Nanobody edits against a Chloroflexota nucleotidyltransferase domain-containing protein

Target sequence, possibly a single domain of the protein: MISPEKMAEYRRTAQKRQATAVAKLDERFALGQTIARELADLLRADFGAEQVFLFGSLTDRDLFHTRSDIDLAAWGIAEGRYLAAVAAVTGHQTAFSVDLVRLVETEGIAL

Starting nanobody (VHH): EVQLVESGGGVVQPGGSLRLSCVASRIIVSLDVVAWYRQTPGNQRDWLATISSDGTTEYADSVKGRFTVSRDNAKNTVYLQMNSLRPEDTALYYCRDVKKNYWGQGTLVTVSS

Backbone model:
């Protein structure tokens, strides 16, 4: 038998857990955007990228989830340097998986 | 479960040299594109050098001219030769197979008087 007080307790506990999860997800979204900017700076400074774009779920908080990658695309990286650029941005940190795409056509959000 | 194993770290005086080695923990795993990184406490990992399976190399500006990455495919081993070491080179050094995303546990290099 579940009393009205026990049902209310279950609802309060569920609401607290949801609020904590939302706060953690907001924090992770902000961290991902910070890391994306750092990686864009690295690509421009060290690999000659002219434009770097963020795309994927880090562009829209509603699409973002705990397993979201950092998706970057870049213009201007010389062919012979692309693999080194991939190594640099994907090995920079471990909190997020990072994908780097060499652009043929422009998409995403300019950083 | 495959891991890479770094070796050759140690304590060396400024201006000294060390050679690091990188092998796979399983002999049947061929190293592909291998990169070297270093990390100090509280900081992210800095990319240093990359060597492709065909021997093509790239270097970070901070180590160009001082560090040389090479490979011996017969031994399935990648090396990082570090010359003219400075105190700023003190770090934990990692190798990685970039495509397979295999990492080592790192080898410590300390450059001090």

The site was a largely helical surface of the target, comprising Glu38, Phe47, Gly80, Arg81, Leu83, Ala84, Val86, Ala87, Ala88, Thr90, Gly91 and His92, along with the loop residues Gln93 and Thr94. Residues are numbered sequentially along each chain, not by an antibody scheme. All structures and binding effects described here were computed, and none was measured.

In the starting design, the binder's framework residue Tyr37 hydrogen-bonded to the backbone of target Ala87, and Arg45 made a backbone-to-backbone hydrogen bond with target His92. Framework residues Gln44, Trp47 and Trp103 added packing, while CDR2 and CDR3 met the helical surface. Each variant was compared with the working design, the best one up to that point.

1. E58P changed the binder's Glu58 in CDR2, which formed a salt bridge with target Arg81 and packed against Ala84. The variant was expected to be a much weaker binder, and it could not be placed reliably on the target. Proline removes the negative charge and constrains the backbone, and either could have been responsible.

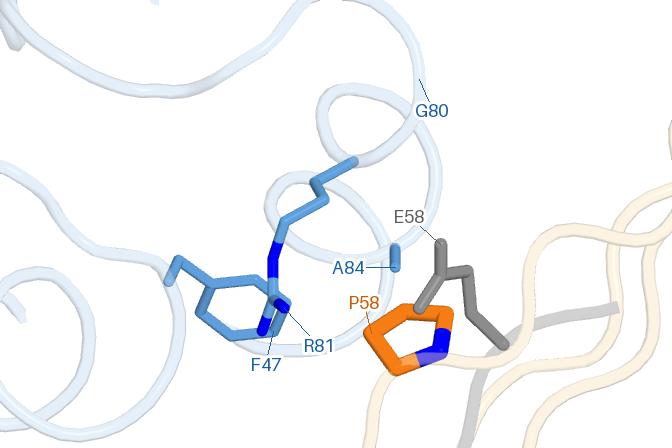
E58P near target Phe47, Gly80, Arg81 and Ala84, with the old side chain in gray, the new one in orange and target residues in blue. Dashes in these pictures mark polar contacts in a single prediction; the discussion ignores those that don't recur across predictions.

2. V33L lengthened the binder's Val33 in CDR1, which only grazed target Leu83. This variant was expected to be a stronger binder and became the working design. Leu33 packed against Leu83, although binder Thr50 lost its contact with target Ala84. The extra reach probably let two hydrophobic side chains meet where valine had fallen short.

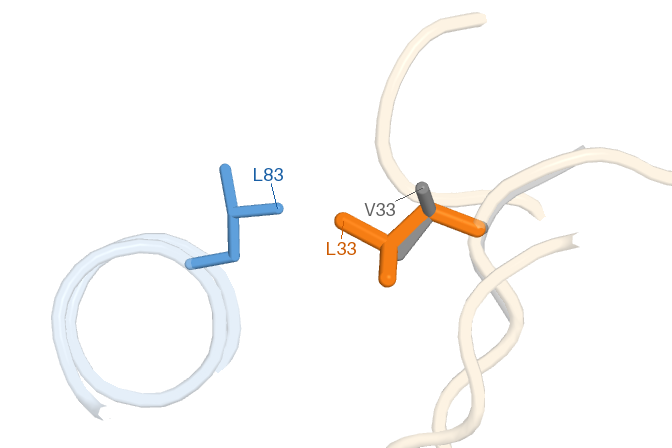
V33L beside target Leu83.

3. R96N replaced the binder's Arg96 in CDR3, which hydrogen-bonded to target Thr90 and packed against it. A much weaker binder was expected, and no dependable pose emerged. Asparagine can donate hydrogen bonds, but it may have been too short to reach the threonine.

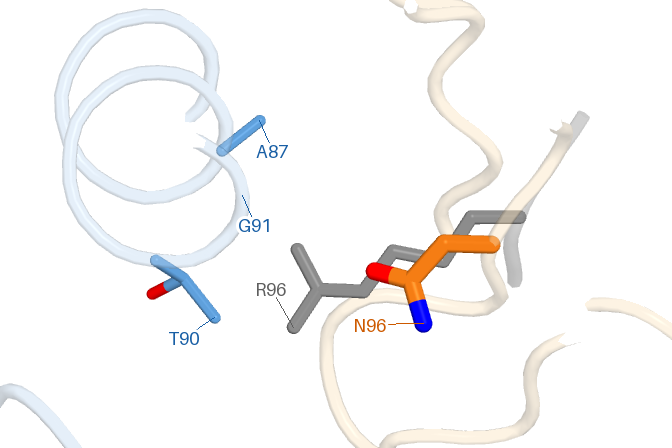
R96N with target Ala87, Thr90 and Gly91.

4. R96H put an imidazole ring in place of the arginine that engaged target Thr90. The variant was expected to bind much more weakly. His96 made only glancing contact with Thr90, and the hydrogen bond was gone, suggesting that a polar group needed arginine's length and flexibility to be useful here.

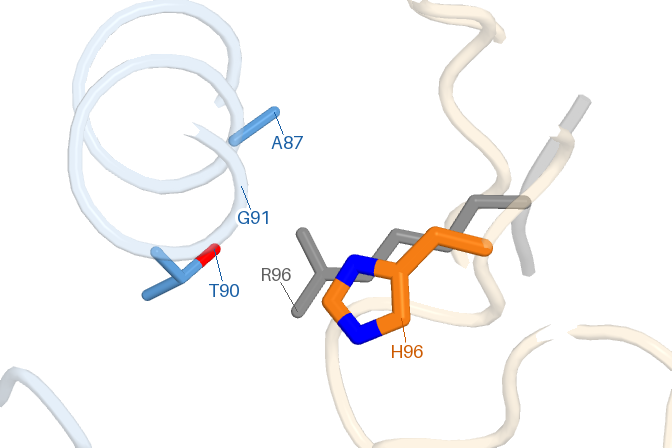
R96H and the target residues Ala87, Thr90 and Gly91.

5. E58M exchanged the glutamate paired with target Arg81 for an uncharged side chain of similar length. The expectation was a much weaker binder. Met58 packed against target Phe47, Arg81 and Ala84, and binder Thr50 regained its contact with Ala84. This added packing apparently could not make up for the lost salt bridge.

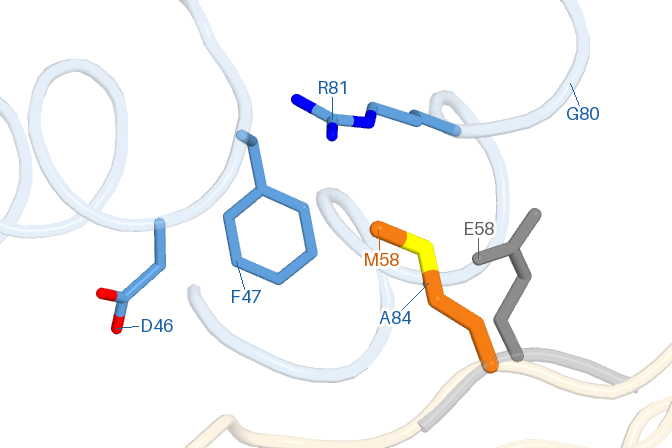
E58M among target Asp46, Phe47, Gly80, Arg81 and Ala84.

6. R96I substituted a branched hydrocarbon for the arginine hydrogen-bonded to target Thr90. It was expected to give a much weaker binder, with no trustworthy placement on the target. Isoleucine is shorter and has no side-chain donor, so it probably could not reproduce arginine's hold on the threonine.

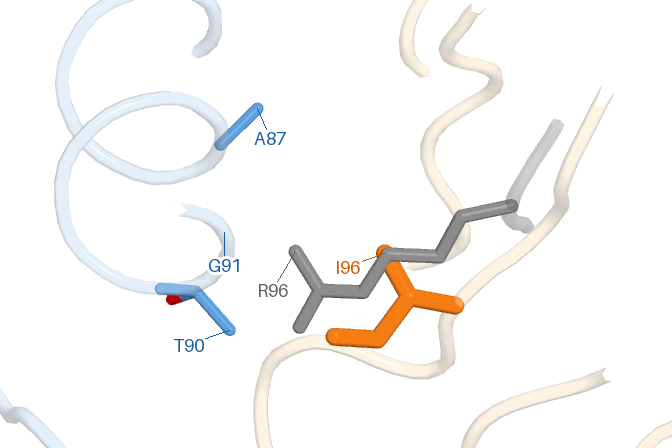
R96I near target Ala87, Thr90 and Gly91.

7. F replaced E in E58F, bringing an aromatic ring to the binder position that touched target Arg81 and Ala84. This variant was expected to be a much weaker binder, and its pose was uncertain. Aromatic rings can stack against arginine, but that seemed no substitute for an opposite charge here.

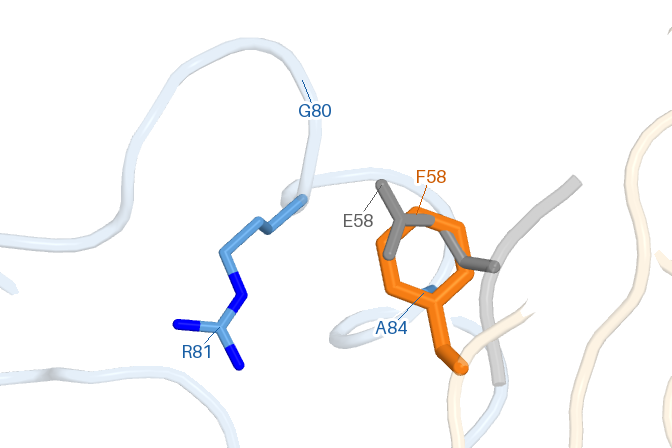
E58F alongside target Gly80, Arg81 and Ala84.

8. E58D took one methylene out of the side chain that bridged to target Arg81 and rested on Ala84. A stronger binder was expected, and this became the working design, now carrying Leu33 and Asp58. Aspartate kept both the salt bridge and the packing, so the contacts alone did not explain the gain. A shorter acid may give up less freedom of movement when it pairs with the arginine.

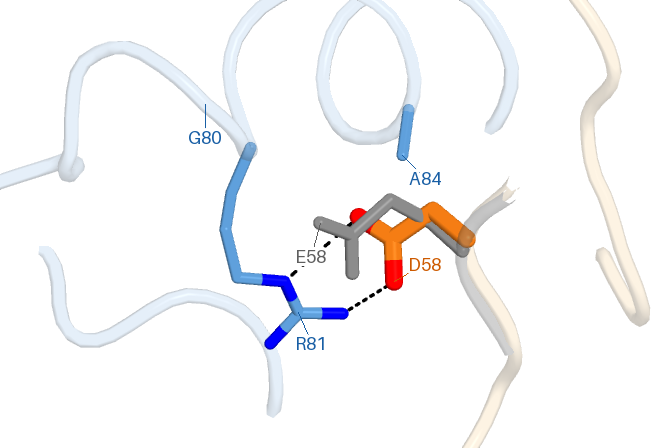
E58D with target Gly80, Arg81 and Ala84.

9. V98L enlarged the binder's Val98 in CDR3, which packed against target Ala87. The result was expected to be a much weaker binder. Leu98 still packed on Ala87, leaving no obvious cause among the contacts. One possibility was that the longer side chain crowded a spot that valine already filled.

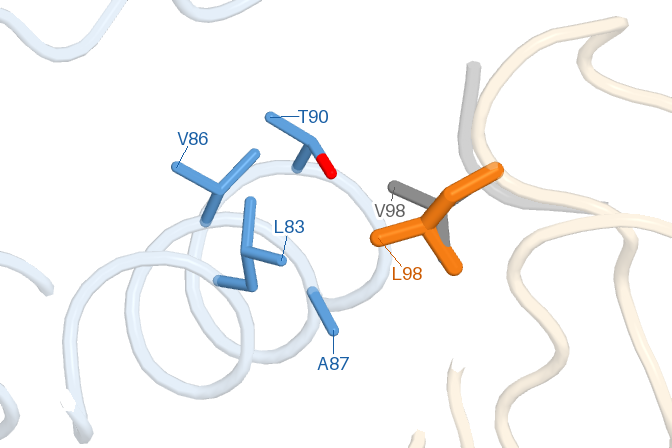
V98L facing target Leu83, Val86, Ala87 and Thr90.

10. R96Y offered a large ring with a hydroxyl where the binder's arginine had met target Thr90. Much weaker binding was expected. Tyr96 scarcely touched Thr90 and formed no hydrogen bond with it. As with histidine, a rigid ring probably could not bring its polar group to the place that arginine reached.

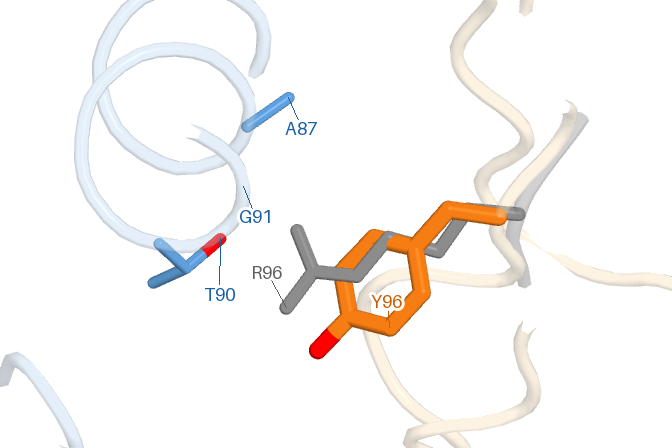
R96Y beside target Ala87, Thr90 and Gly91.

11. A35P altered the binder's Ala35 in CDR1, which lightly brushed target Ala87. The variant was expected to be a weaker binder. Pro35 did pack against Ala87, but proline lacks a backbone amide hydrogen and restricts the chain's shape. Strain within the nanobody may have outweighed the closer contact.

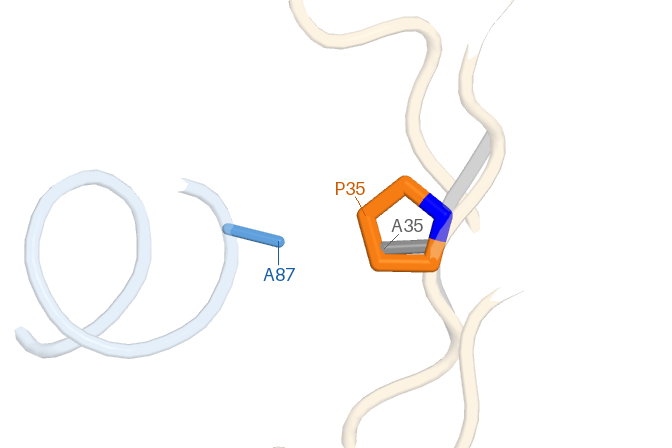
A35P next to target Ala87.

12. D58Y swapped the binder's aspartate, salt-bridged to target Arg81 and packed on Ala84, for tyrosine. It was expected to be a much weaker binder, and the complex could not be modelled with confidence. The result echoed phenylalanine, suggesting that a hydroxyl on the ring did not compensate for the missing charge.

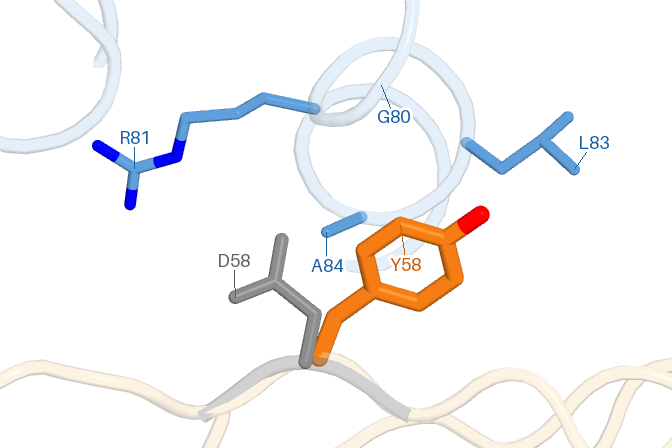
D58Y near target Gly80, Arg81, Leu83 and Ala84.

13. D58G removed the side chain that contacted target Arg81 and Ala84. The expected result was a much weaker binder. Gly58 kept no consistent contact with the target. Since glycine adds no bulk, crowding was unlikely to be the whole explanation for the losses at this position.

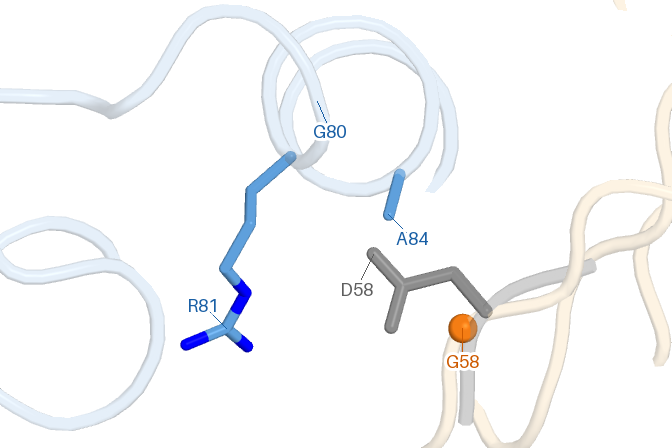
D58G and the target residues Gly80, Arg81 and Ala84.

14. L33I moved the branch point of the binder's Leu33, which packed against target Leu83. This variant was expected to be a weaker binder. Ile33 still packed on Leu83, and binder Thr50 gained a contact with that residue too, so the contacts did not account for the decline. Isoleucine, like the original valine, branches close to the backbone, and leucine's more distant branch may have fitted better.

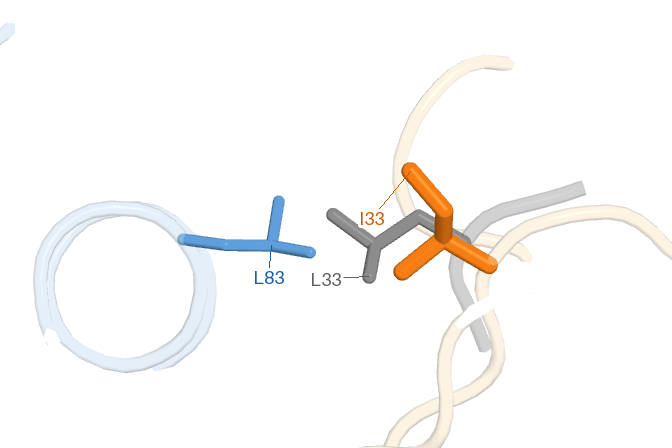
L33I beside target Leu83.

15. D58S placed a small, neutral hydroxyl side chain where aspartate had paired with target Arg81 and touched Ala84. A much weaker binder was expected. Ser58 hydrogen-bonded to Arg81, but the salt bridge and the packing on Ala84 were lost. A neutral hydrogen bond appeared to be a poor replacement for the charged pair.

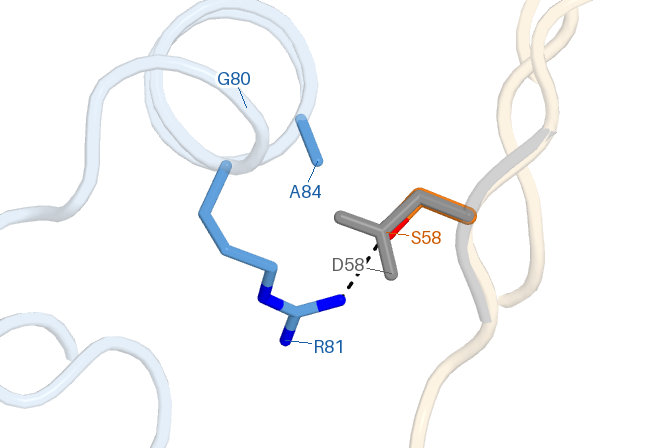
D58S alongside target Gly80, Arg81 and Ala84.

16. T50E introduced a longer, charged side chain at the binder's Thr50 in CDR2, which in the working design packed against target Ala84. The variant was expected to be a much weaker binder and yielded no reliable pose. A carboxylate against this nonpolar patch would probably have had to shed water without gaining a charged partner.

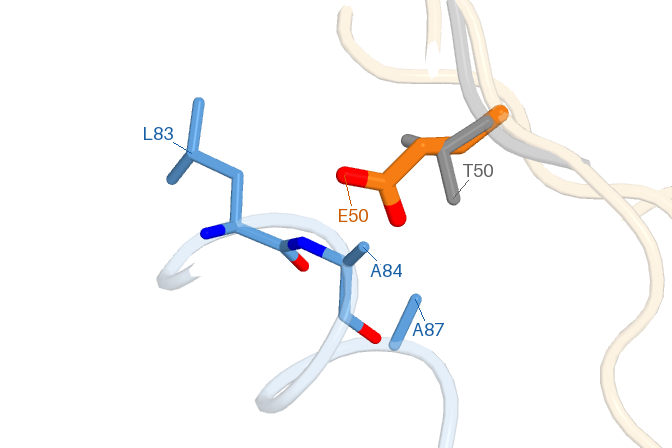
T50E laid onto the earlier design's pose, with target Leu83, Ala84 and Ala87.

The best design overall was variant 8, carrying V33L and E58D. It was expected to be a much stronger binder than the starting nanobody, and its interface was predicted with confidence.

Final sequence: EVQLVESGGGVVQPGGSLRLSCVASRIIVSLDLVAWYRQTPGNQRDWLATISSDGTTDYADSVKGRFTVSRDNAKNTVYLQMNSLRPEDTALYYCRDVKKNYWGQGTLVTVSS

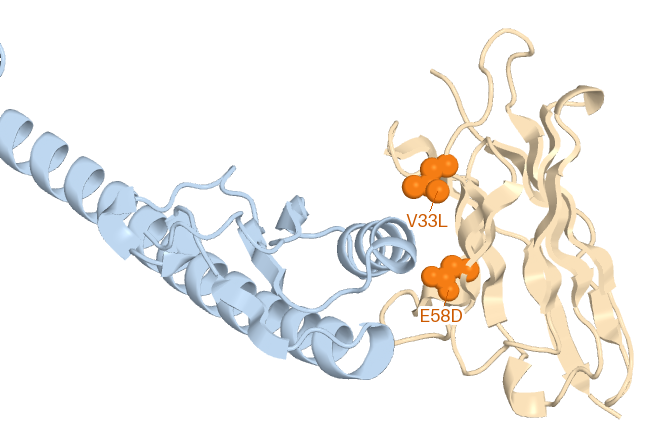
The final complex, with the target in pale blue, the binder in pale orange and the side chains that differ from the start as orange spheres.

Against this target, the predictions favored a binder with closely fitted packing on the helical surface and specific polar partners for target Arg81 and Thr90. Binder position 58 needed an acid to pair with Arg81, preferably aspartate. Position 96 favored arginine, the only residue tried there that was seen to hydrogen-bond to Thr90. Between them, the preferred side chains were leucine at 33 against target Leu83, threonine at 50 against Ala84, and the small Ala35 and Val98 near Ala87.

The framework carried the rest of the modelled interface, though it was never varied. Binder Tyr37 and Arg45 hydrogen-bonded to the target backbone at Ala87 and His92, Trp47 covered target Phe47, Ala84 and Ala88, Gln44 rested on His92, and Tyr37 and Trp103 packed on Gly91. The predictions argued against uncharged residues at 58, shorter or ring-shaped replacements at 96, valine or isoleucine at 33, proline at 35, glutamate at 50 and leucine at 98, even where an edit added packing.